# Mutations in a minibinder against a Pseudodesulfovibrio response regulator receiver

The target is a response regulator receiver from Pseudodesulfovibrio.

Target sequence: MKILLVDDEVELVSAMAERLQLRGYDADWTDSGDDALVMARTCSYDLAVLDIRMPKISGLELKRRLFELCPSMKFIFLSGQGSESDFKEGCAGGVCYLIKPIRIEDLVARIEEDATHGGDQ

Starting binder sequence: SIDYRALARRLFEEYGLTVSEKEINRIALDLRDLAEIRVAAGNPEPSEEFLAQEFAKMIEDIKAQQ

Backbone model:
């Protein structure tokens, strides 16, 4: 499994990628939606972890473009705390949703859920 | 169900922002996709009030340009 992390906060996204790599995941990162589209041209990534709010292109728009390039790609969205205090995290249909700040253990759990949901589960 | 294009158009008008149909459609898609991933995660369908709060965050770049 190869993972692409995209978040405009360079220190955050590079640290998350490094922590995944220490856990044995094959993870690349970028701080730019344009770079993410270039990196994903060969459809070598199985999973994208996207910050929802980024300058120039939202994670939501980036997902729509990545899905057009790579229809079997799975997605995890990272969101800042919203206005609703009872925000649920979860996965369905190859898409997962996590709320910042992100614990690496929670991210790993969602990665493993997305990997299995890509099949017949 | 929510008409996301109509909602986005109304919210742009309430903020006094003049934007293209392309921007209205982009924001409408973002609001729809946000609502869908939240429901898929087990949350109730978002209210229009919640979507309006998220809209305000989504247009920060547009406001900075005007």
């Amino acid at each position: 499994m190869k993972i692409l992390l995209v978040d405009d906060e360079v220190e955050l996204v590079s640290a998350m990628a490094e922590r995944l790599q220490l856990r044995g995941y094959d993870a690349d990162w970028t701080d730019s939606g344009d770079d993410a589209l270039v990196m994903a041209r060969t459809c070598s990534y199985d999973l994208a972890v996207l910050d929802i709010r980024m300058p120039k292109i939202s994670g939501l728009e980036l997902k729509r473009r990545l899905f057009e390039l790579c229809p079997s790609m799975k997605f995890i969205f990272l969101s800042g705390q919203g206005s609703e205090s009872d925000f649920k995290e979860g996965c369905a249909g190859g898409v997962c949703y996590l709320i910042k700040p992100i614990r690496i253990e929670d991210l790993v759990a969602r990665i493993e859920e997305d990997a299995t949901h890509g099949g017949d589960q | 169900s929510i008409d996301y294009r109509a909602l986005a158009r109304r919210l742009f008008e309430e903020y006094g922002l003049t934007v293209s149909e392309k921007e209205i459609n982009r924001i409408a898609l973002d609001l729809r996709d946000l609502a869908e991933i939240r429901v898929a995660a087990g949350n109730p369908e978002p209210s229009e009030e919640f979507l309006a709060q998220e809209f305000a965050k989504m247009i920060e770049d547009i406001k900075a340009q005007q």

All structures and effects on binding are computed predictions, not measurements.

## Trial 1: L29->E/A41->N/E54->R

In the starting design, the first parent, binder helix 2 rests L29 against target R64 and A41 against target G90 and Y97, while E54 on helix 3 grazes target G82. Predicted binding after these mutations is reduced. The variant cannot be placed reliably on the target, so its contacts are unknown and no single mutation can be blamed. The parent stays.

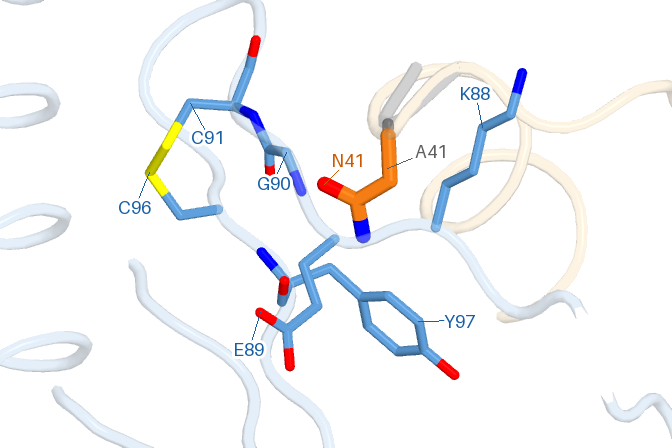
A41->N laid onto the parent's pose near target G90 and Y97, with the old side chain gray, the new one orange and target residues blue. The close-ups each come from a single predicted structure, whose polar contacts are dashed; some don't hold up in repeat predictions, and the text doesn't count them.

## Trial 2: R38->F

Binder R38, on helix 2, forms a salt bridge with target E84 and lies against F87 and Y97. The predicted binding call for R38->F is essentially no change. The new ring touches the same residues without the salt bridge. Binder K57 now pairs with target E84, and binder G42 loses its backbone hydrogen bond to target K88. Gains and losses may cancel, and the mutation is not kept.

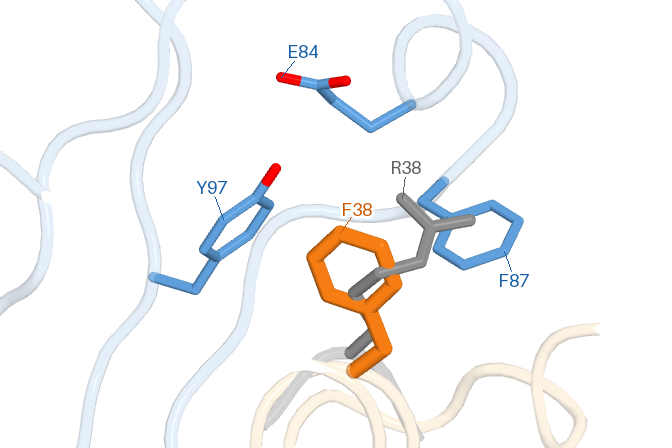
R38->F beside target E84, F87 and Y97.

## Trial 3: K57->F

Binder K57, on helix 3, leans on target R53 and hydrogen-bonds to it through the backbone. In the model, K57->F seems to help binding. F57 still lies against R53, whose salt bridge moves from binder E60 to E54, and binder D61 gains contact with target P55. A flat ring probably suits the arginine better than another positive charge does. This variant becomes the parent.

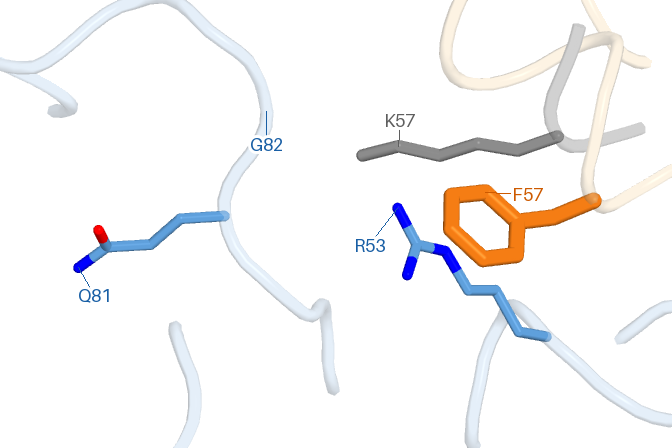
K57->F beside target R53, Q81 and G82.

## Trial 4: N43->E

Binder N43, in the loop between helices 2 and 3, touches target F87 and K88 and hydrogen-bonds to the K88 backbone. Predicted binding after N43->E is sharply reduced. No dependable bound arrangement emerges. Asparagine can donate a hydrogen bond to a backbone carbonyl and glutamate cannot, which may outweigh any attraction to the lysine. The parent keeps N43.

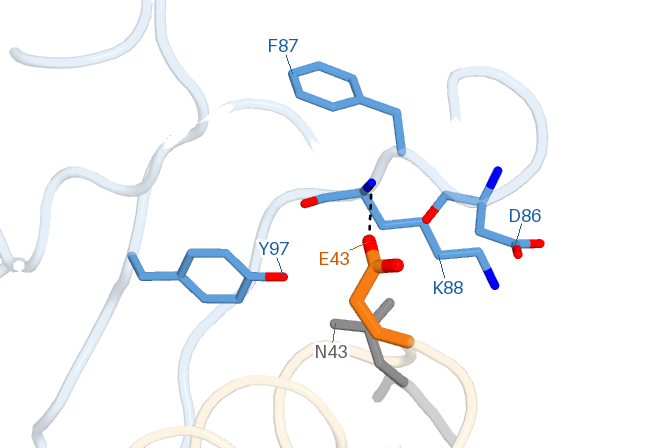
N43->E beside target D86, F87, K88 and Y97.

## Trial 5: R38->I

In the current parent, binder R38 forms a salt bridge with target E84, contacts F87 and Y97, and hydrogen-bonds to Y97. The predicted binding call for R38->I is a large gain. I38 stays against both aromatic residues, and binder L34 now reaches target L60. Binder F50 loses contact with target E84, and binder Q53 loses its hydrogen bond to target S83. Since phenylalanine gave no gain in the earlier parent, the benefit likely reflects isoleucine's compact shape as well as its nonpolar character. I38 joins F57 in the new parent.

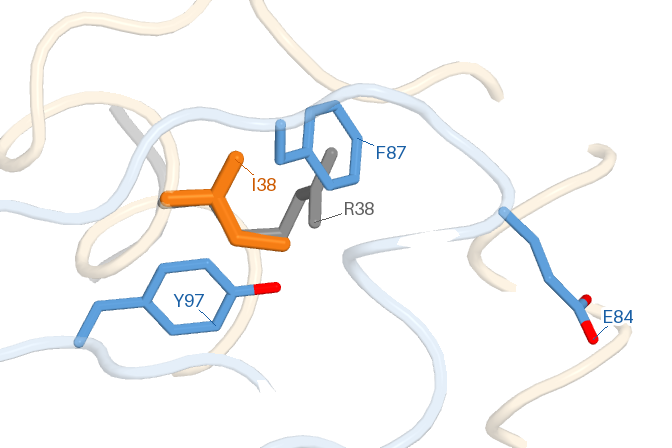
R38->I beside target E84, F87 and Y97.

## Trial 6: D33->Q

Binder D33, on helix 2, makes a salt bridge with target R64. As modelled, D33->Q seems binding-neutral. Q33 hydrogen-bonds to R64 and lies along it, so a neutral polar group can apparently stand in for this charge, perhaps because binder D30 also pairs with the arginine. The parent is unchanged.

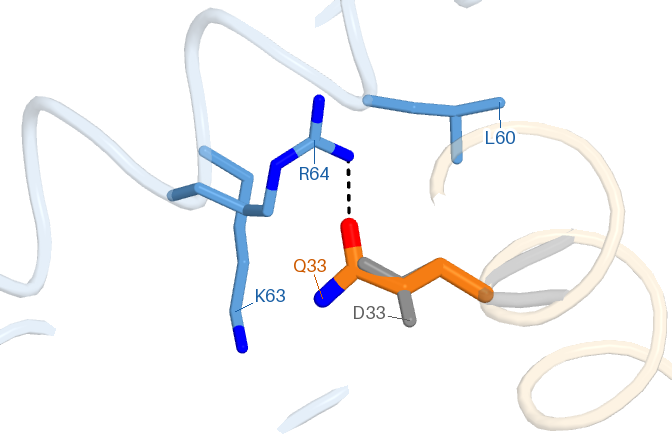
D33->Q beside target L60, K63 and R64.

## Trial 7: D30->N

Binder D30, on helix 2, hydrogen-bonds to target S58, touches L60 and forms a salt bridge with R64. Binding after D30->N is predicted to fall. N30 makes only a hydrogen bond to R64. The two side chains are nearly the same size, which suggests that the charged carboxylate is what holds this site together. D30 is retained.

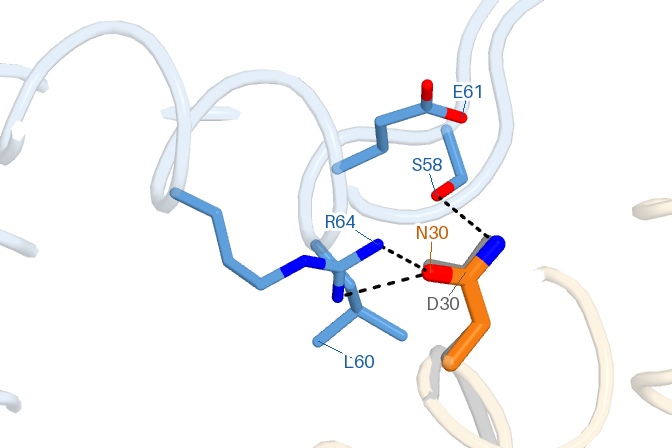
D30->N beside target S58, L60, E61 and R64.

## Trial 8: I37->M/A41->H/E54->R

On binder helix 2, I37 sits against target F77, V95 and Y97, and A41 against G90 and Y97. Binder E54 forms a salt bridge with target R53. The predicted binding call for the combination is a large loss. The model finds no convincing placement. Larger side chains may crowd the surface around Y97, and R54 may repel R53, but these effects cannot be separated. None of the mutations is carried forward.

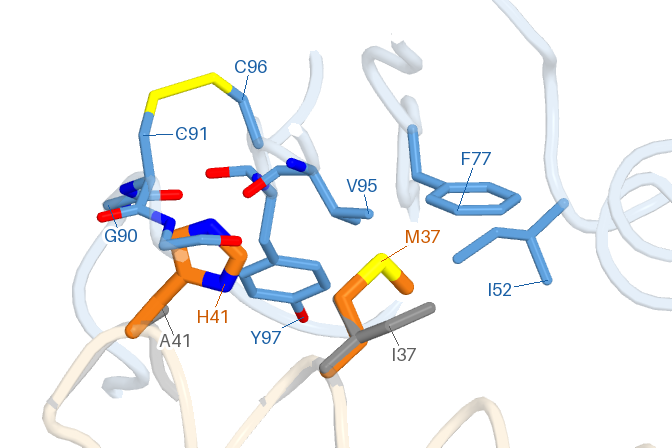
A41->H and I37->M laid onto the parent's pose near target F77, G90, V95 and Y97.

## Trial 9: D30->N/F57->I/D61->E

Binder D30 engages target S58, L60 and R64, and binder F57 covers target R53. Further along helix 3, D61 touches target P55 and K56 and hydrogen-bonds to the K56 backbone. In the prediction, this set seems to hurt binding badly. N30 touches L60 and hydrogen-bonds to R64, but lacks the salt bridge and the S58 bond. I57 still meets R53, while E61 only rests against K56. D30->N alone costs less, so one or both helix 3 mutations probably add to the loss. The parent stands.

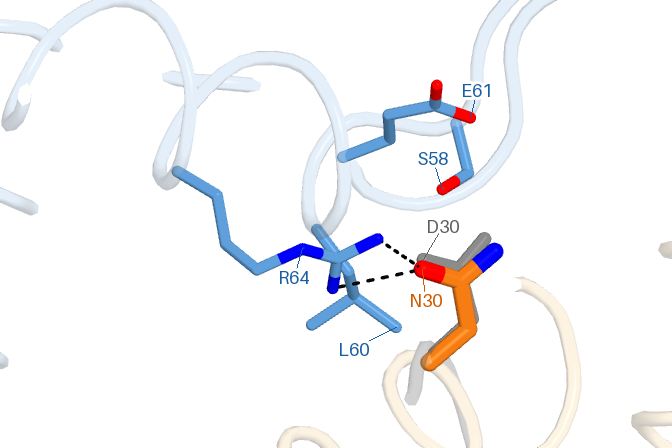
D30->N with target S58, L60, E61 and R64.

## Trial 10: N43->E/F57->L/D61->E

Binder N43 and D61 hydrogen-bond to the target backbone at K88 and K56, respectively, and binder F57 lies on target R53. Predicted binding after these mutations is greatly reduced. The complex is too uncertain for contacts to be read. N43->E caused a large drop by itself in an earlier parent and could suffice here, so little can be concluded about the other two. The variant is dropped.

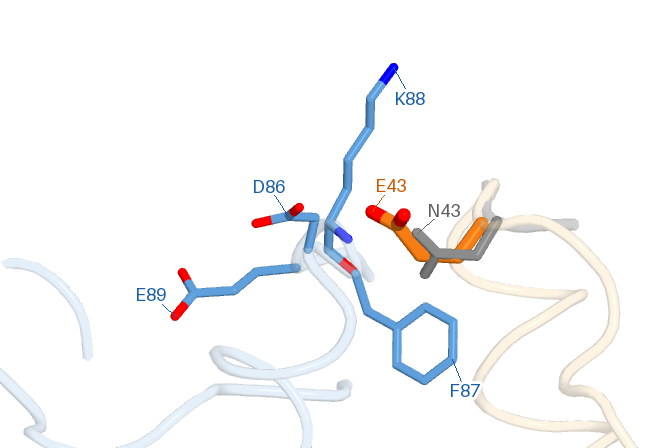
N43->E laid onto the parent's pose near target D86, F87, K88 and E89.

## Trial 11: A41->S

Binder A41, at the end of helix 2, nestles against target G90 and Y97. The computed binding call for A41->S is a loss. S41 keeps those contacts and adds a hydrogen bond to the G90 backbone, but binder L34 comes away from target L60. The new bond may not repay the cost of taking a hydroxyl out of water, or it may nudge the helix. A41 stays.

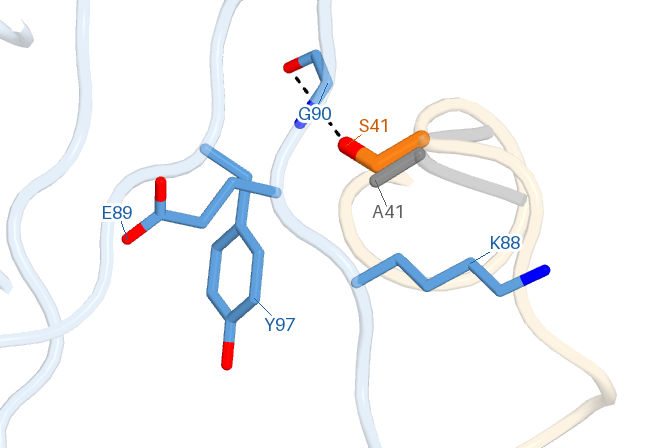
A41->S beside target K88, E89, G90 and Y97.

## Trial 12: R26->E/D30->E/F50->I

On binder helix 2, R26 forms a salt bridge with target E61, and D30 engages target S58, L60 and R64. On helix 3, F50 touches target F87. As modelled, the combination seems to hurt binding severely. The variant has no well-defined position on the target. E26 would face a like charge, E30 may be too long for its site, and I50 removes an aromatic contact, but none is tested alone. The parent is kept.

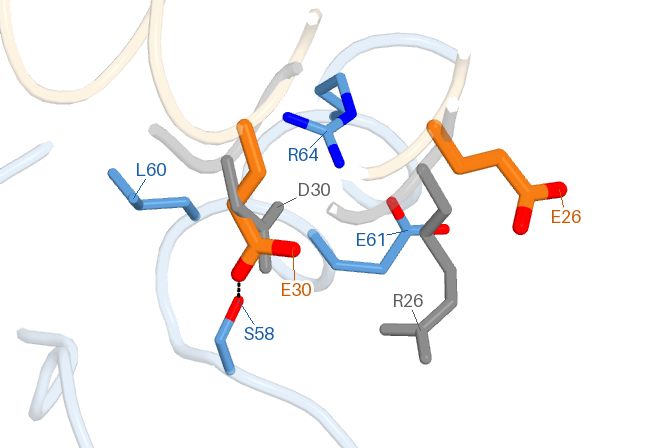
D30->E and R26->E beside target S58, L60, E61 and R64.

## Trial 13: L34->I

Binder L34, on helix 2, contacts target L60. Predicted binding after L34->I is much reduced. I34 still touches L60 and also reaches target I52, so the contacts do not explain the result. Branching closer to the backbone might disturb the helix or its fit. The parent keeps leucine.

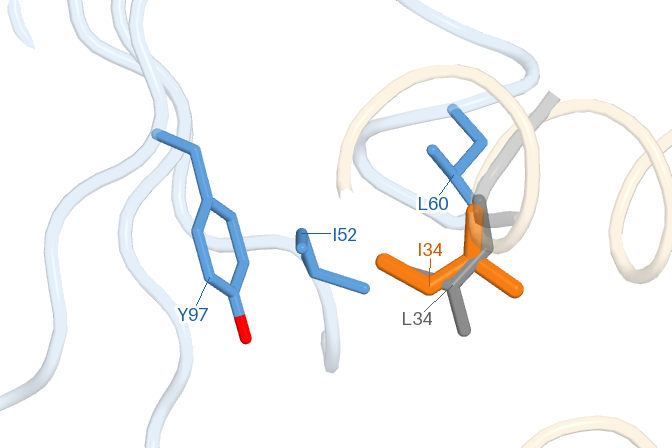
L34->I beside target I52, L60 and Y97.

## Trial 14: F57->L

Binder F57 lies against target R53. The predicted binding call for F57->L is a loss. L57 also touches R53, but the contact between binder L34 and target L60 disappears. With both lysine and leucine faring worse than phenylalanine, the aromatic face probably matters, perhaps through a cation–π interaction with the arginine. F57 is retained.

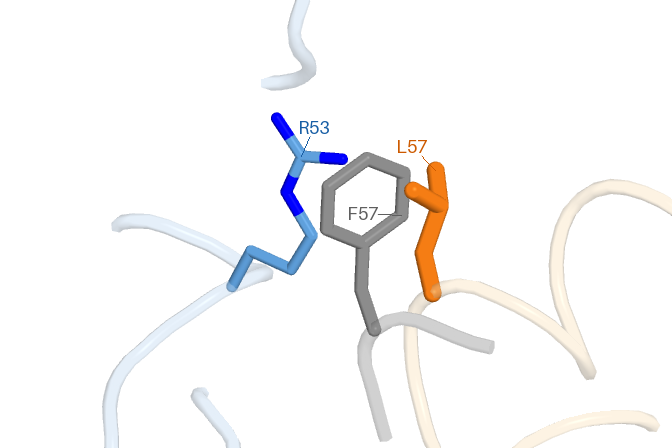
F57->L beside target R53.

## Trial 15: D30->E/Q53->L/E54->S

Binder D30 engages target S58, L60 and R64. On helix 3, Q53 has no consistent target contact, while E54 pairs with target R53. In the model, this set seems to hurt binding substantially. No trustworthy complex is obtained. Lengthening residue 30 and removing the E54 salt bridge are both plausible causes. D30->E also appears in trial 12, which is suggestive but does not isolate it. The parent remains.

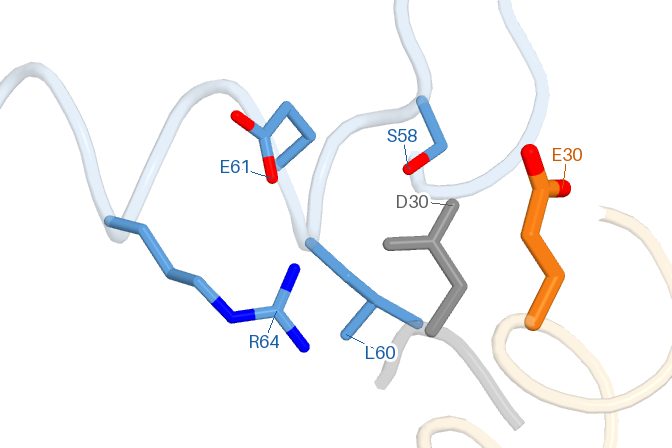
D30->E beside target S58, L60, E61 and R64.

## Trial 16: I2->M/A40->G/E45->L

Binder loop residues I2 and E45 make no persistent contact with the target, and A40, on helix 2, only brushes target A92. Predicted binding after these mutations is improved. M2 and L45 likewise make no lasting contact, G40 skims target C91 and A92, and binder L29 gains a backbone hydrogen bond to target R64. The mutated residues' own contacts do not explain the gain, though a subtle repositioning of helix 2 might. All three are kept, with none individually credited.

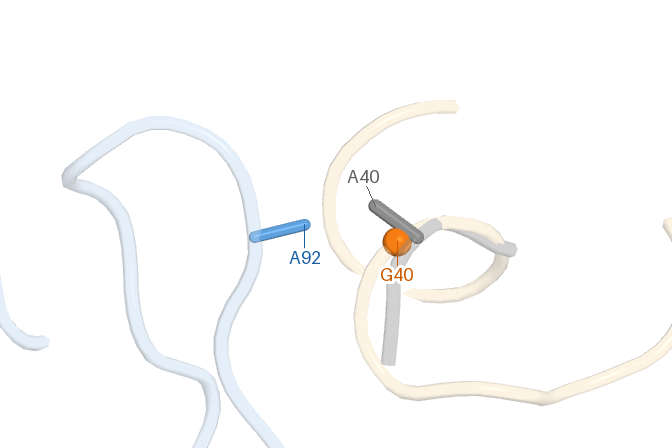
A40->G beside target A92.

## The resulting design: I2->M/R38->I/A40->G/E45->L/K57->F

The trial 16 variant is the best overall. It is predicted to bind far better than the starting design, and its interface is modelled with confidence.

Final binder sequence: SMDYRALARRLFEEYGLTVSEKEINRIALDLRDLAEIIVGAGNPLPSEEFLAQEFAFMIEDIKAQQ

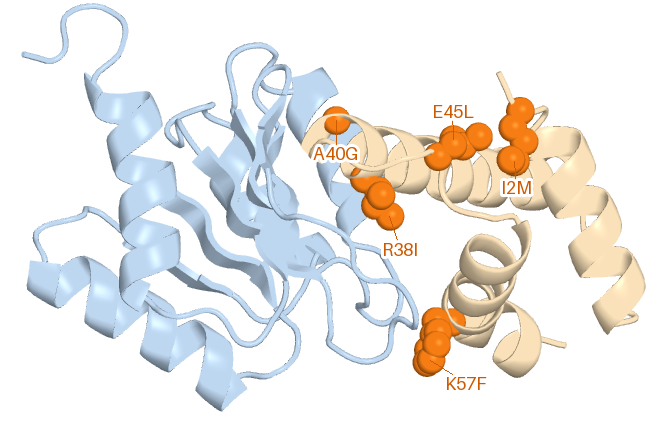
The whole final complex, with the target pale blue, the binder pale orange and side chains that differ from the start as orange spheres.

## What the predictions favor

The predictions favor a nonpolar face on binder helix 2, with L34 on target L60, I37 on target F77, V95 and Y97, I38 on target F87 and Y97, and A41 on target G90 and Y97. Shape appears to matter, since isoleucine is preferred at 38 but strongly disfavored at 34. Position 41 does better with alanine than with serine. Binder P46 and F50 add further cover for target F87.

Around this face, the favored binder has aspartate at 30 for target S58 and R64, whereas position 33 accepts aspartate or glutamine. Binder N43 and D61 hydrogen-bond to the target backbone, although position 61 is never tested alone. Target R53 is best met by an aromatic ring at binder position 57, with E54 supplying a salt bridge.

The substitutions most clearly to avoid are glutamate at 43 and isoleucine at 34, followed by asparagine at 30, serine at 41 and leucine at 57. Glutamate at 30, bulky residues at 41 and arginine at 54 occur only in unfavorable combinations, so the case against them is less certain.